The target is the molybdenum cofactor carrier protein from Verrucomicrobiales, possibly one domain of it, and the binder is a nanobody; residues are numbered sequentially along each chain.

Target sequence: MKRLKVVGVMGCGHQGHEEFSLPLGRMLARLEVHLLTGGGSGVMQSVSEGFHSVAERPGLVLGILPGSHGNGSPVPPEGYPNKYVELVIRTHLPDRGEDGVSILSRNAINITTSDAVIILPGGSGTASEAKLAREFDKPVIGFGGGGSLLNINQAESLAEVEQFLRAAL

Starting nanobody: QVQLQESGGGLVQAGGSLRLSCAASGYTVSTLPHGWYRQAPGKEREFVAAIFRKGSTGYADSVKGRFTISRDNAKNTVYLQMNSLKPEDTAVYYCAAVSYGPPFEEYWGQGTQVTVSS

Predicted starting complex, target first:
């Protein structure tokens, strides 16, 4: 029995960056991988949309969701999951965004679950996930300029992302 | 058995400094990520600082530049150096450690009170 690899995709929670995220999602869907995101909006949603749009695909869209603040509730915040998440994993871990480096953020679980990480453009929450990828020794690459200010190696094309995945997985 | 013991809290005037300690027992401190959290009366517990296994750190925006998390492996202890303290920093400070598993486990200290007077 072959276990599919997991590709984590990180990026802005408010803008989809669809010129990068939609084609990335479609390309990943043709590989023998699951797509993993934090299950929210923006890049998380648009890359999931691209993946979901491919009819014959080996993998699923996974989402590992934050919990709500207070008492560690496993109820996801409003807007989670986005409509393209096929397998939902709930956590009690409420810290996200600016607090994404907290040990009580699901970001560390997203990163440790990923076999490789792709960083699309984003803000401080995305920067924290790039930092965590390095902390946990995960292969990581930027696409569309994601993570460029963090000295993350950059893919110039989807072909380079696929080449990176072939080497990393 | 994993245990965390905070110490070093107290009363300090605004602008002053304190160093909190979190003594770990039952495990080697360098094998888990640790964090400091704080809770003021009537507020939710909030993130302050984190240190991960390889030494990478992170901070809440409200404390960046003023607080430093560190680890002393020989003493099996995590520290929070708090400088330029403000009355808004008044809270109970908790040390935590997490194993991401399997299984996922959270460990918490009892907390130590920090009171910053104006």

Every structure and every outcome here is computed, not measured: the outcomes are predictions of binding, taken from how a model rates each interface.

## Candidate 1: K54Q

K54 sits in CDR2 of the nanobody. What happens when its charged side chain is exchanged for glutamine, which is polar but neutral?

Result: K54Q is expected to hurt binding badly, so the starting design remains the best design so far. K54 makes a salt bridge with target D137, packs against target E135 and hydrogen-bonds to E135 through its own backbone. Q54 keeps the backbone bond but has only a hydrogen bond to D137 in place of the salt bridge, and the packing on E135 goes. Losing a positive charge beside two acidic residues probably matters most.

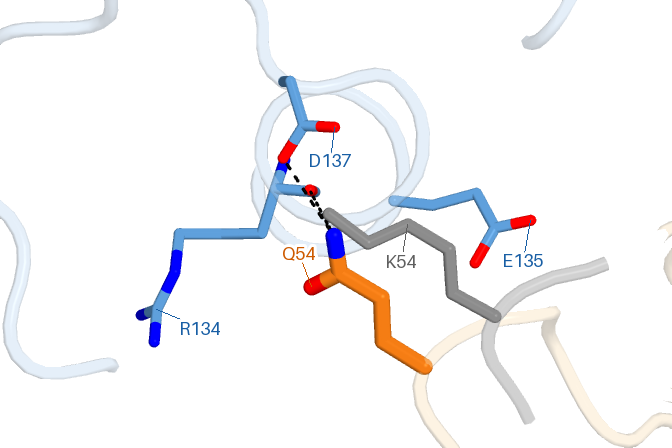
K54Q in close-up, old side chain gray and new one orange, with target residues R134, E135 and D137 in blue. Only one of the repeated predictions is pictured each time, with dashes for its possible hydrogen bonds; the text goes by what most predictions agree on, which may be fewer bonds.

## Candidate 2: P33M + A96V + F104M

One swap is in CDR1 (P33M) and two are in CDR3 (A96V and F104M). Can three new hydrophobic side chains settle together against the target?

Result: The trio is expected to hurt badly, and the starting design stays in place. There, P33 packs on target I103, A96 only grazes it, and F104 lies against target H92 and L93. The model finds no placement of the variant it can trust, so its new contacts can't be read. Nothing here separates the three swaps.

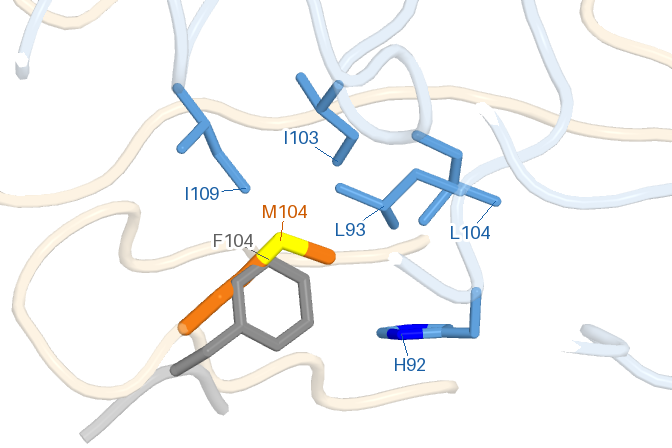
F104M, with the variant laid onto the earlier design's pose, near target residues H92, L93, I103, L104 and I109.

## Candidate 3: S56T

Position 56 is also in CDR2. Threonine keeps serine's hydroxyl and adds a methyl group. Does so small a change register?

Result: It is expected to help, and S56T is carried forward. S56 has only slight contact with target K131 and E135. T56 packs on E135 and hydrogen-bonds to it through both backbone and side chain. The extra methyl plausibly gives the residue more to rest on E135 while the hydroxyl stays available. Nearby, K54 gains packing on D137, while Y100 loses its packing on I109.

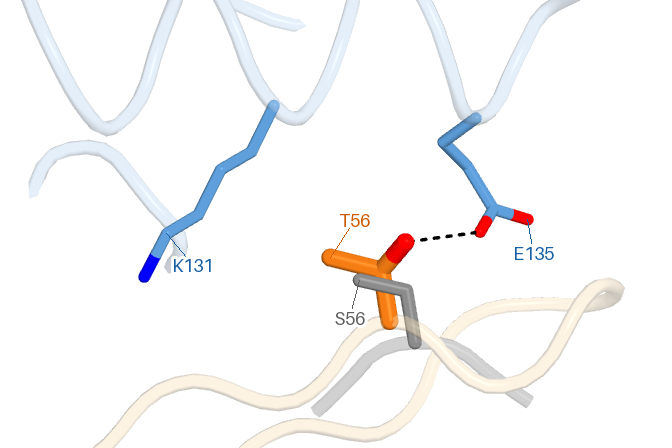
S56T in close-up, with target residues K131 and E135.

## Candidate 4: V98L

V98 is in CDR3. Leucine is also hydrophobic, but one carbon larger. Is there a benefit in the added bulk?

Result: No; V98L is expected to hurt, and the best design so far keeps V98. Both valine and leucine pack on target I103, so the direct contact doesn't explain the drop. The visible losses are elsewhere: K54 no longer packs on D137, nor Y100 on F136. Leucine's different shape may disturb its surroundings, but that is only an inference.

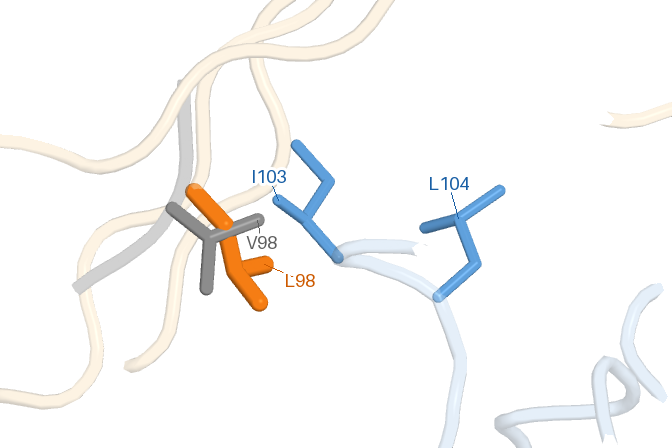
V98L in close-up, with target residues I103 and L104.

## Candidate 5: Y100F

This CDR3 swap removes a single hydroxyl and leaves the aromatic ring. How much can one hydroxyl be worth?

Result: A great deal, it seems: Y100F is expected to hurt badly and is not kept. The side chain of Y100 hydrogen-bonds to the backbone of target I103, and its ring packs on I103, A108 and F136. F100 still packs on A108 and F136 but loses both interactions with I103. Binder Y37 also loses its hydrogen bond to the I103 backbone. The likeliest reason is the missing hydroxyl, which phenylalanine cannot replace.

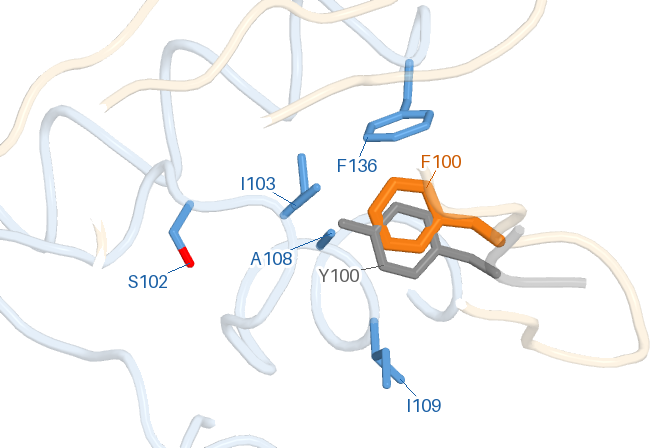
Y100F in close-up, with target residues S102, I103, A108, I109 and F136.

## Candidate 6: T31D + F52Y + G58M

T31 is in CDR1; F52 and G58 are in CDR2. The set adds a negative charge, a hydroxyl and a long hydrophobic side chain. What do they do in combination?

Result: Together they are expected to hurt, so none is carried forward. Yet some contacts improve: Y52 gains a hydrogen bond to the backbone of target V101, though it no longer packs on that residue, and M58 packs on V101, K131 and L132, where G58 had barely reached V101. Residue 31 has no lasting contact either way, and K54 loses its packing on D137. These contacts don't account for the result, and no single swap can be blamed.

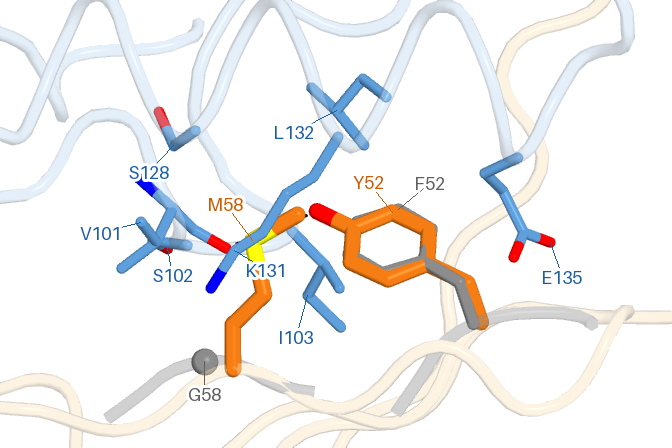
F52Y and G58M in close-up, with target residues V101, S102, I103, S128, K131, L132 and E135.

## Candidate 7: F104M

Here F104M in CDR3 is tried alone. Can a flexible hydrophobic chain stand in for a flat aromatic ring?

Result: Not well, by this prediction: F104M is expected to hurt, and F104 stays. The phenylalanine packs on target H92 and L93; the methionine keeps only L93. A new contact between binder E44 and target G70 doesn't make up for it. An aromatic ring probably suits the face of H92 better.

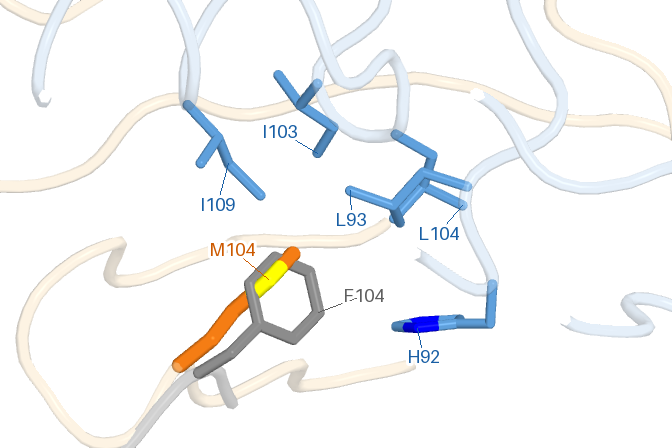
F104M in close-up, with target residues H92, L93, I103, L104 and I109.

## Candidate 8: A96E

A96 is a small CDR3 residue. Is there room near it for a longer, negatively charged side chain?

Result: A96E is expected to hurt badly, and A96 is retained. Alanine makes only marginal contact with target I103. With glutamate the model offers no dependable pose, so the new contacts are unknown. A charged, larger side chain near hydrophobic I103 may simply be a poor fit.

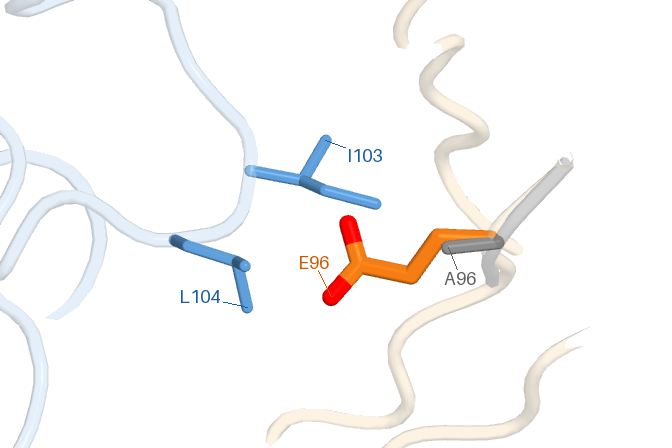
A96E, with the variant laid onto the earlier design's pose, near target residues I103 and L104.

## Candidate 9: F104Q

Back at position 104, glutamine is polar and has no ring. Would it find a partner beside a histidine?

Result: It is expected to hurt badly, and the best design so far is unchanged. F104 packs on H92 and L93, whereas Q104 merely brushes H92, L93 and I109 and forms no hydrogen bond. K54 also loses packing on D137, and Y100 on F136. A polar chain is probably a weak substitute for an aromatic one here.

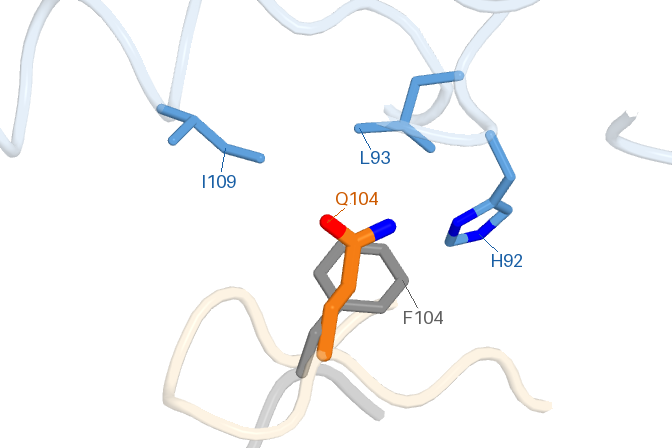
F104Q in close-up, with target residues H92, L93 and I109.

## Candidate 10: P33D + A97L + F104I

P33D puts a negative charge in CDR1, while A97L and F104I alter the hydrophobic side chains of CDR3. Does the combination hold?

Result: The prediction is a large loss, and all three swaps are dropped. Beforehand, P33 and A97 touch target I103 only lightly, and F104 packs on H92 and L93. The variant's pose is too uncertain to interpret, so the cause can't be assigned to any one swap.

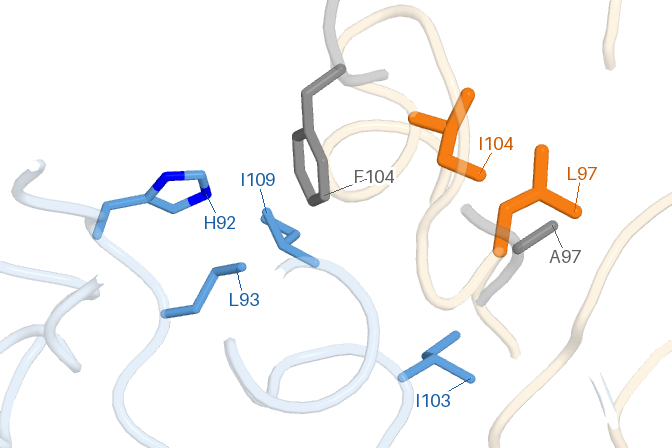
F104I and A97L, with the variant laid onto the earlier design's pose, near target residues H92, L93, I103 and I109.

## Candidate 11: H34W + K54N + E106I

These swaps fall in CDR1, CDR2 and CDR3 respectively. Could neighboring residues compensate for so broad a change?

Result: Only in part; the trio is expected to hurt badly and is set aside. N54 has no stable contact, so K54's salt bridge with D137 and its bonds to E135 are gone. I106 still packs on target L104 but loses E106's hydrogen bond to H92. W34 makes no lasting contact. Binder R53 forms a new salt bridge with E135, yet Y37 loses its hydrogen bond and packing at I103, and F52 its packing on F136. The loss of polar and charged contacts may weigh heavily, but the swaps' shares are unknown.

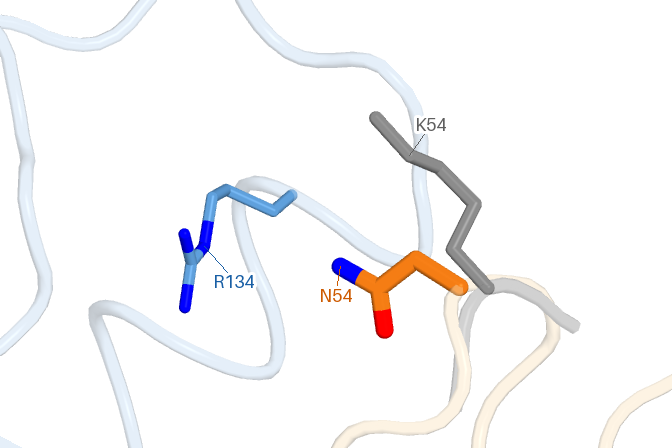
K54N, with the old binder laid onto the new pose, near target residue R134.

## Candidate 12: K54W

At CDR2 position 54, tryptophan offers a large ring and no charge. Can size replace charge?

Result: K54W is expected to hurt badly, and the lysine remains. K54 pairs with D137 and rests on E135 and D137. The model gives no reliable pose for W54. As with K54Q, the missing positive charge is a plausible reason.

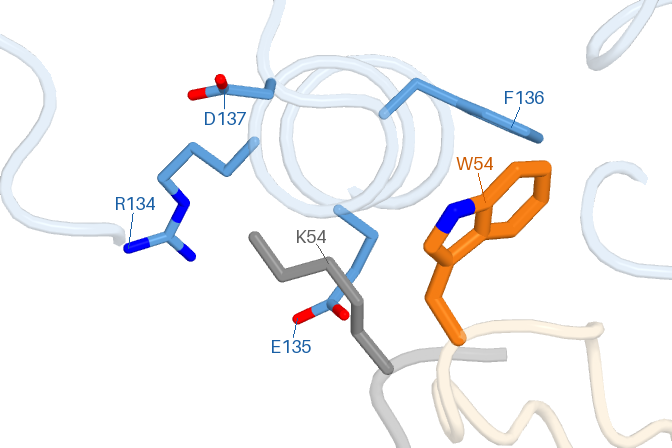
K54W in close-up, with target residues R134, E135, F136 and D137.

## Candidate 13: V98G

Glycine takes the side chain away from CDR3 position 98 altogether. Does the interface need it?

Result: Apparently so: V98G is expected to hurt badly and is rejected. V98 packs on target I103, and glycine has no side chain with which to do that. The variant's pose can't be trusted, so this remains an inference.

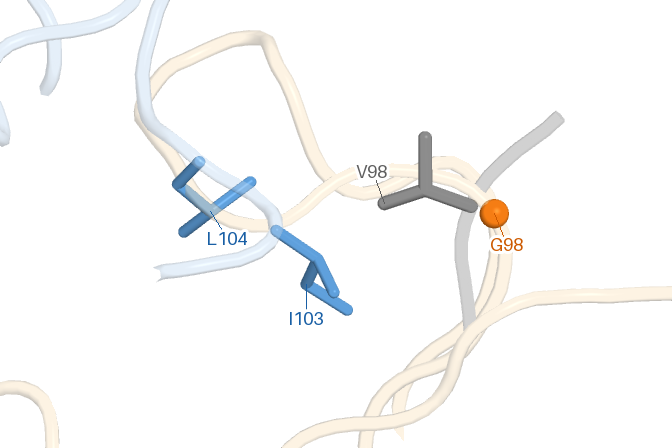
V98G, with the variant laid onto the earlier design's pose, near target residues I103 and L104.

## Candidate 14: V98M

Methionine is longer than valine and more flexible. How does it fare at the same CDR3 position?

Result: V98M is expected to help and is carried forward, joining S56T. Both side chains pack on I103, and no other contact is seen to change. The contacts therefore don't explain the gain.

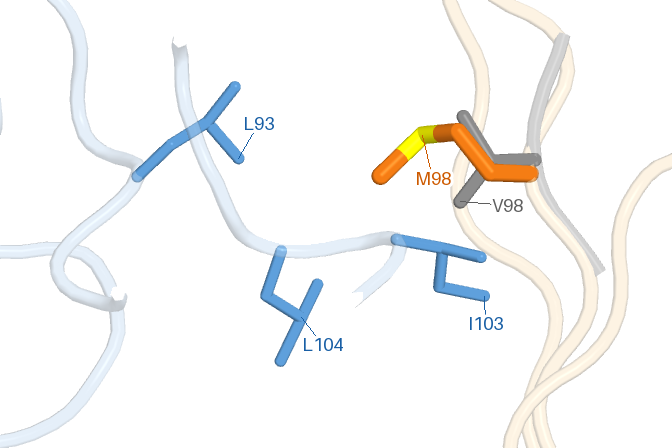
V98M in close-up, with target residues L93, I103 and L104.

## Candidate 15: G58V + F104Y + E106N

G58V is in CDR2; F104Y and E106N are in CDR3. What comes of adding bulk, a hydroxyl and a neutral side chain at once?

Result: A large loss is expected, and the best design so far keeps G58, F104 and E106. In it, G58 scarcely meets V101, F104 packs on H92 and I109, and E106 hydrogen-bonds to H92. No trustworthy pose emerges for the variant, so the three effects can't be told apart.

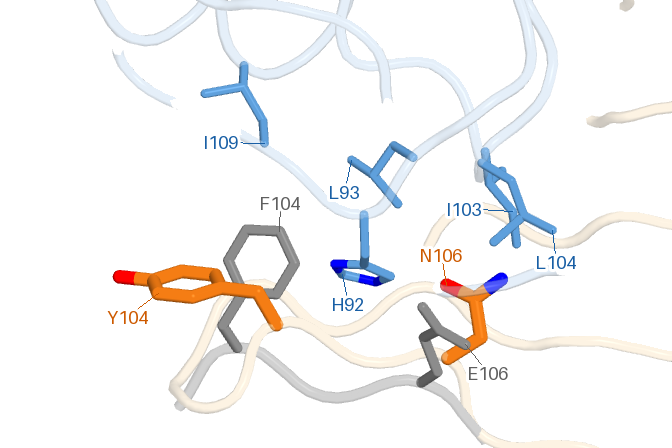
E106N and F104Y, with the variant laid onto the earlier design's pose, near target residues H92, L93, I103, L104 and I109.

## Candidate 16: F52Y + M98V + F104Y

Two phenylalanines, one in CDR2 and one in CDR3, become tyrosines, and position 98 returns to valine. Do these work together?

Result: The set is expected to help, and all three swaps are carried forward. Y52 keeps every packing contact of F52, on V101, I103, L132, E135 and F136, and adds hydrogen bonds to the backbone of V101 and S102. V98 packs on I103, as M98 did. Y104 packs on H92 and L93, where F104 had packed on H92 and I109. The added bonds at Y52 are a plausible contributor, but the swaps were not separated.

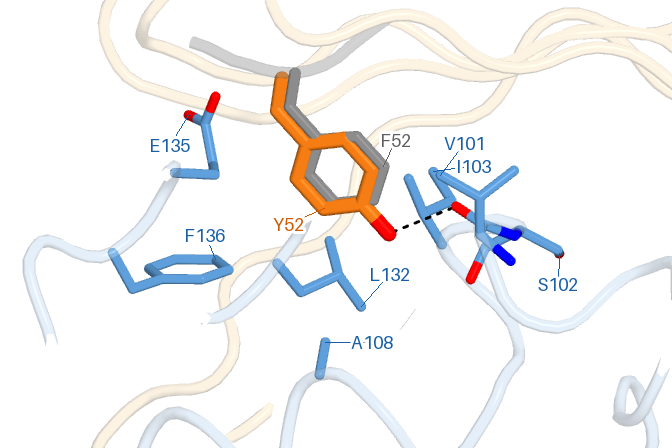
F52Y in close-up, with target residues V101, S102, I103, A108, L132, E135 and F136.

## The overall best

The last candidate is the overall best. It differs from the start by F52Y + S56T + F104Y and is predicted to bind far better.

Final nanobody: QVQLQESGGGLVQAGGSLRLSCAASGYTVSTLPHGWYRQAPGKEREFVAAIYRKGTTGYADSVKGRFTISRDNAKNTVYLQMNSLKPEDTAVYYCAAVSYGPPYEEYWGQGTQVTVSS

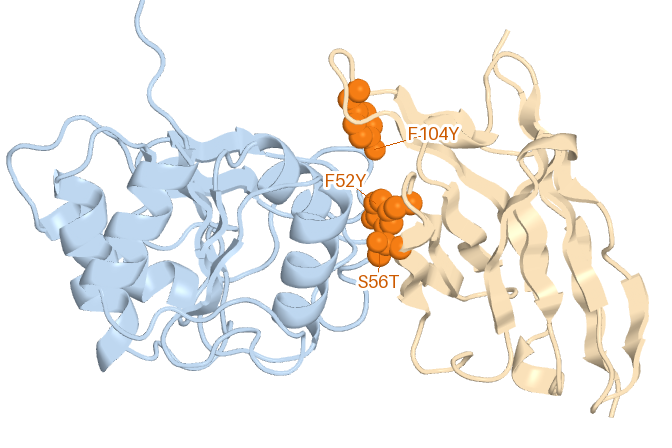
The whole final complex, target pale blue and binder pale orange, with the side chains that differ from the start shown as orange spheres.

## What this target wants from a binder

The predictions favor a positive charge at binder position 54, facing target E135 and D137. Neutral glutamine and tryptophan each fare much worse there. Beside it, threonine at 56 is favored over serine for its fuller contact with E135.

At position 100, they favor tyrosine: a ring for A108 and F136, plus a hydroxyl for the I103 backbone. At 52, an aromatic side chain spans V101, I103, L132, E135 and F136. Tyrosine can add backbone hydrogen bonds, but it appears in one losing set as well as the winning one, so its own value is unsettled.

Position 104 favors an aromatic side chain against H92 and L93; methionine and glutamine alone both do worse. Tyrosine there also has a mixed record, always in company. Position 98 needs a hydrophobic side chain for I103, but a particular one: valine and methionine are tolerated, leucine is worse and glycine much worse, for reasons the contacts don't fully show.

Avoid glutamate at 96. Be cautious about replacing E106, which hydrogen-bonds to H92, or P33, which touches I103; both were changed only within losing sets, so their individual importance is unproven. More contact is not enough by itself, as the set containing G58M shows.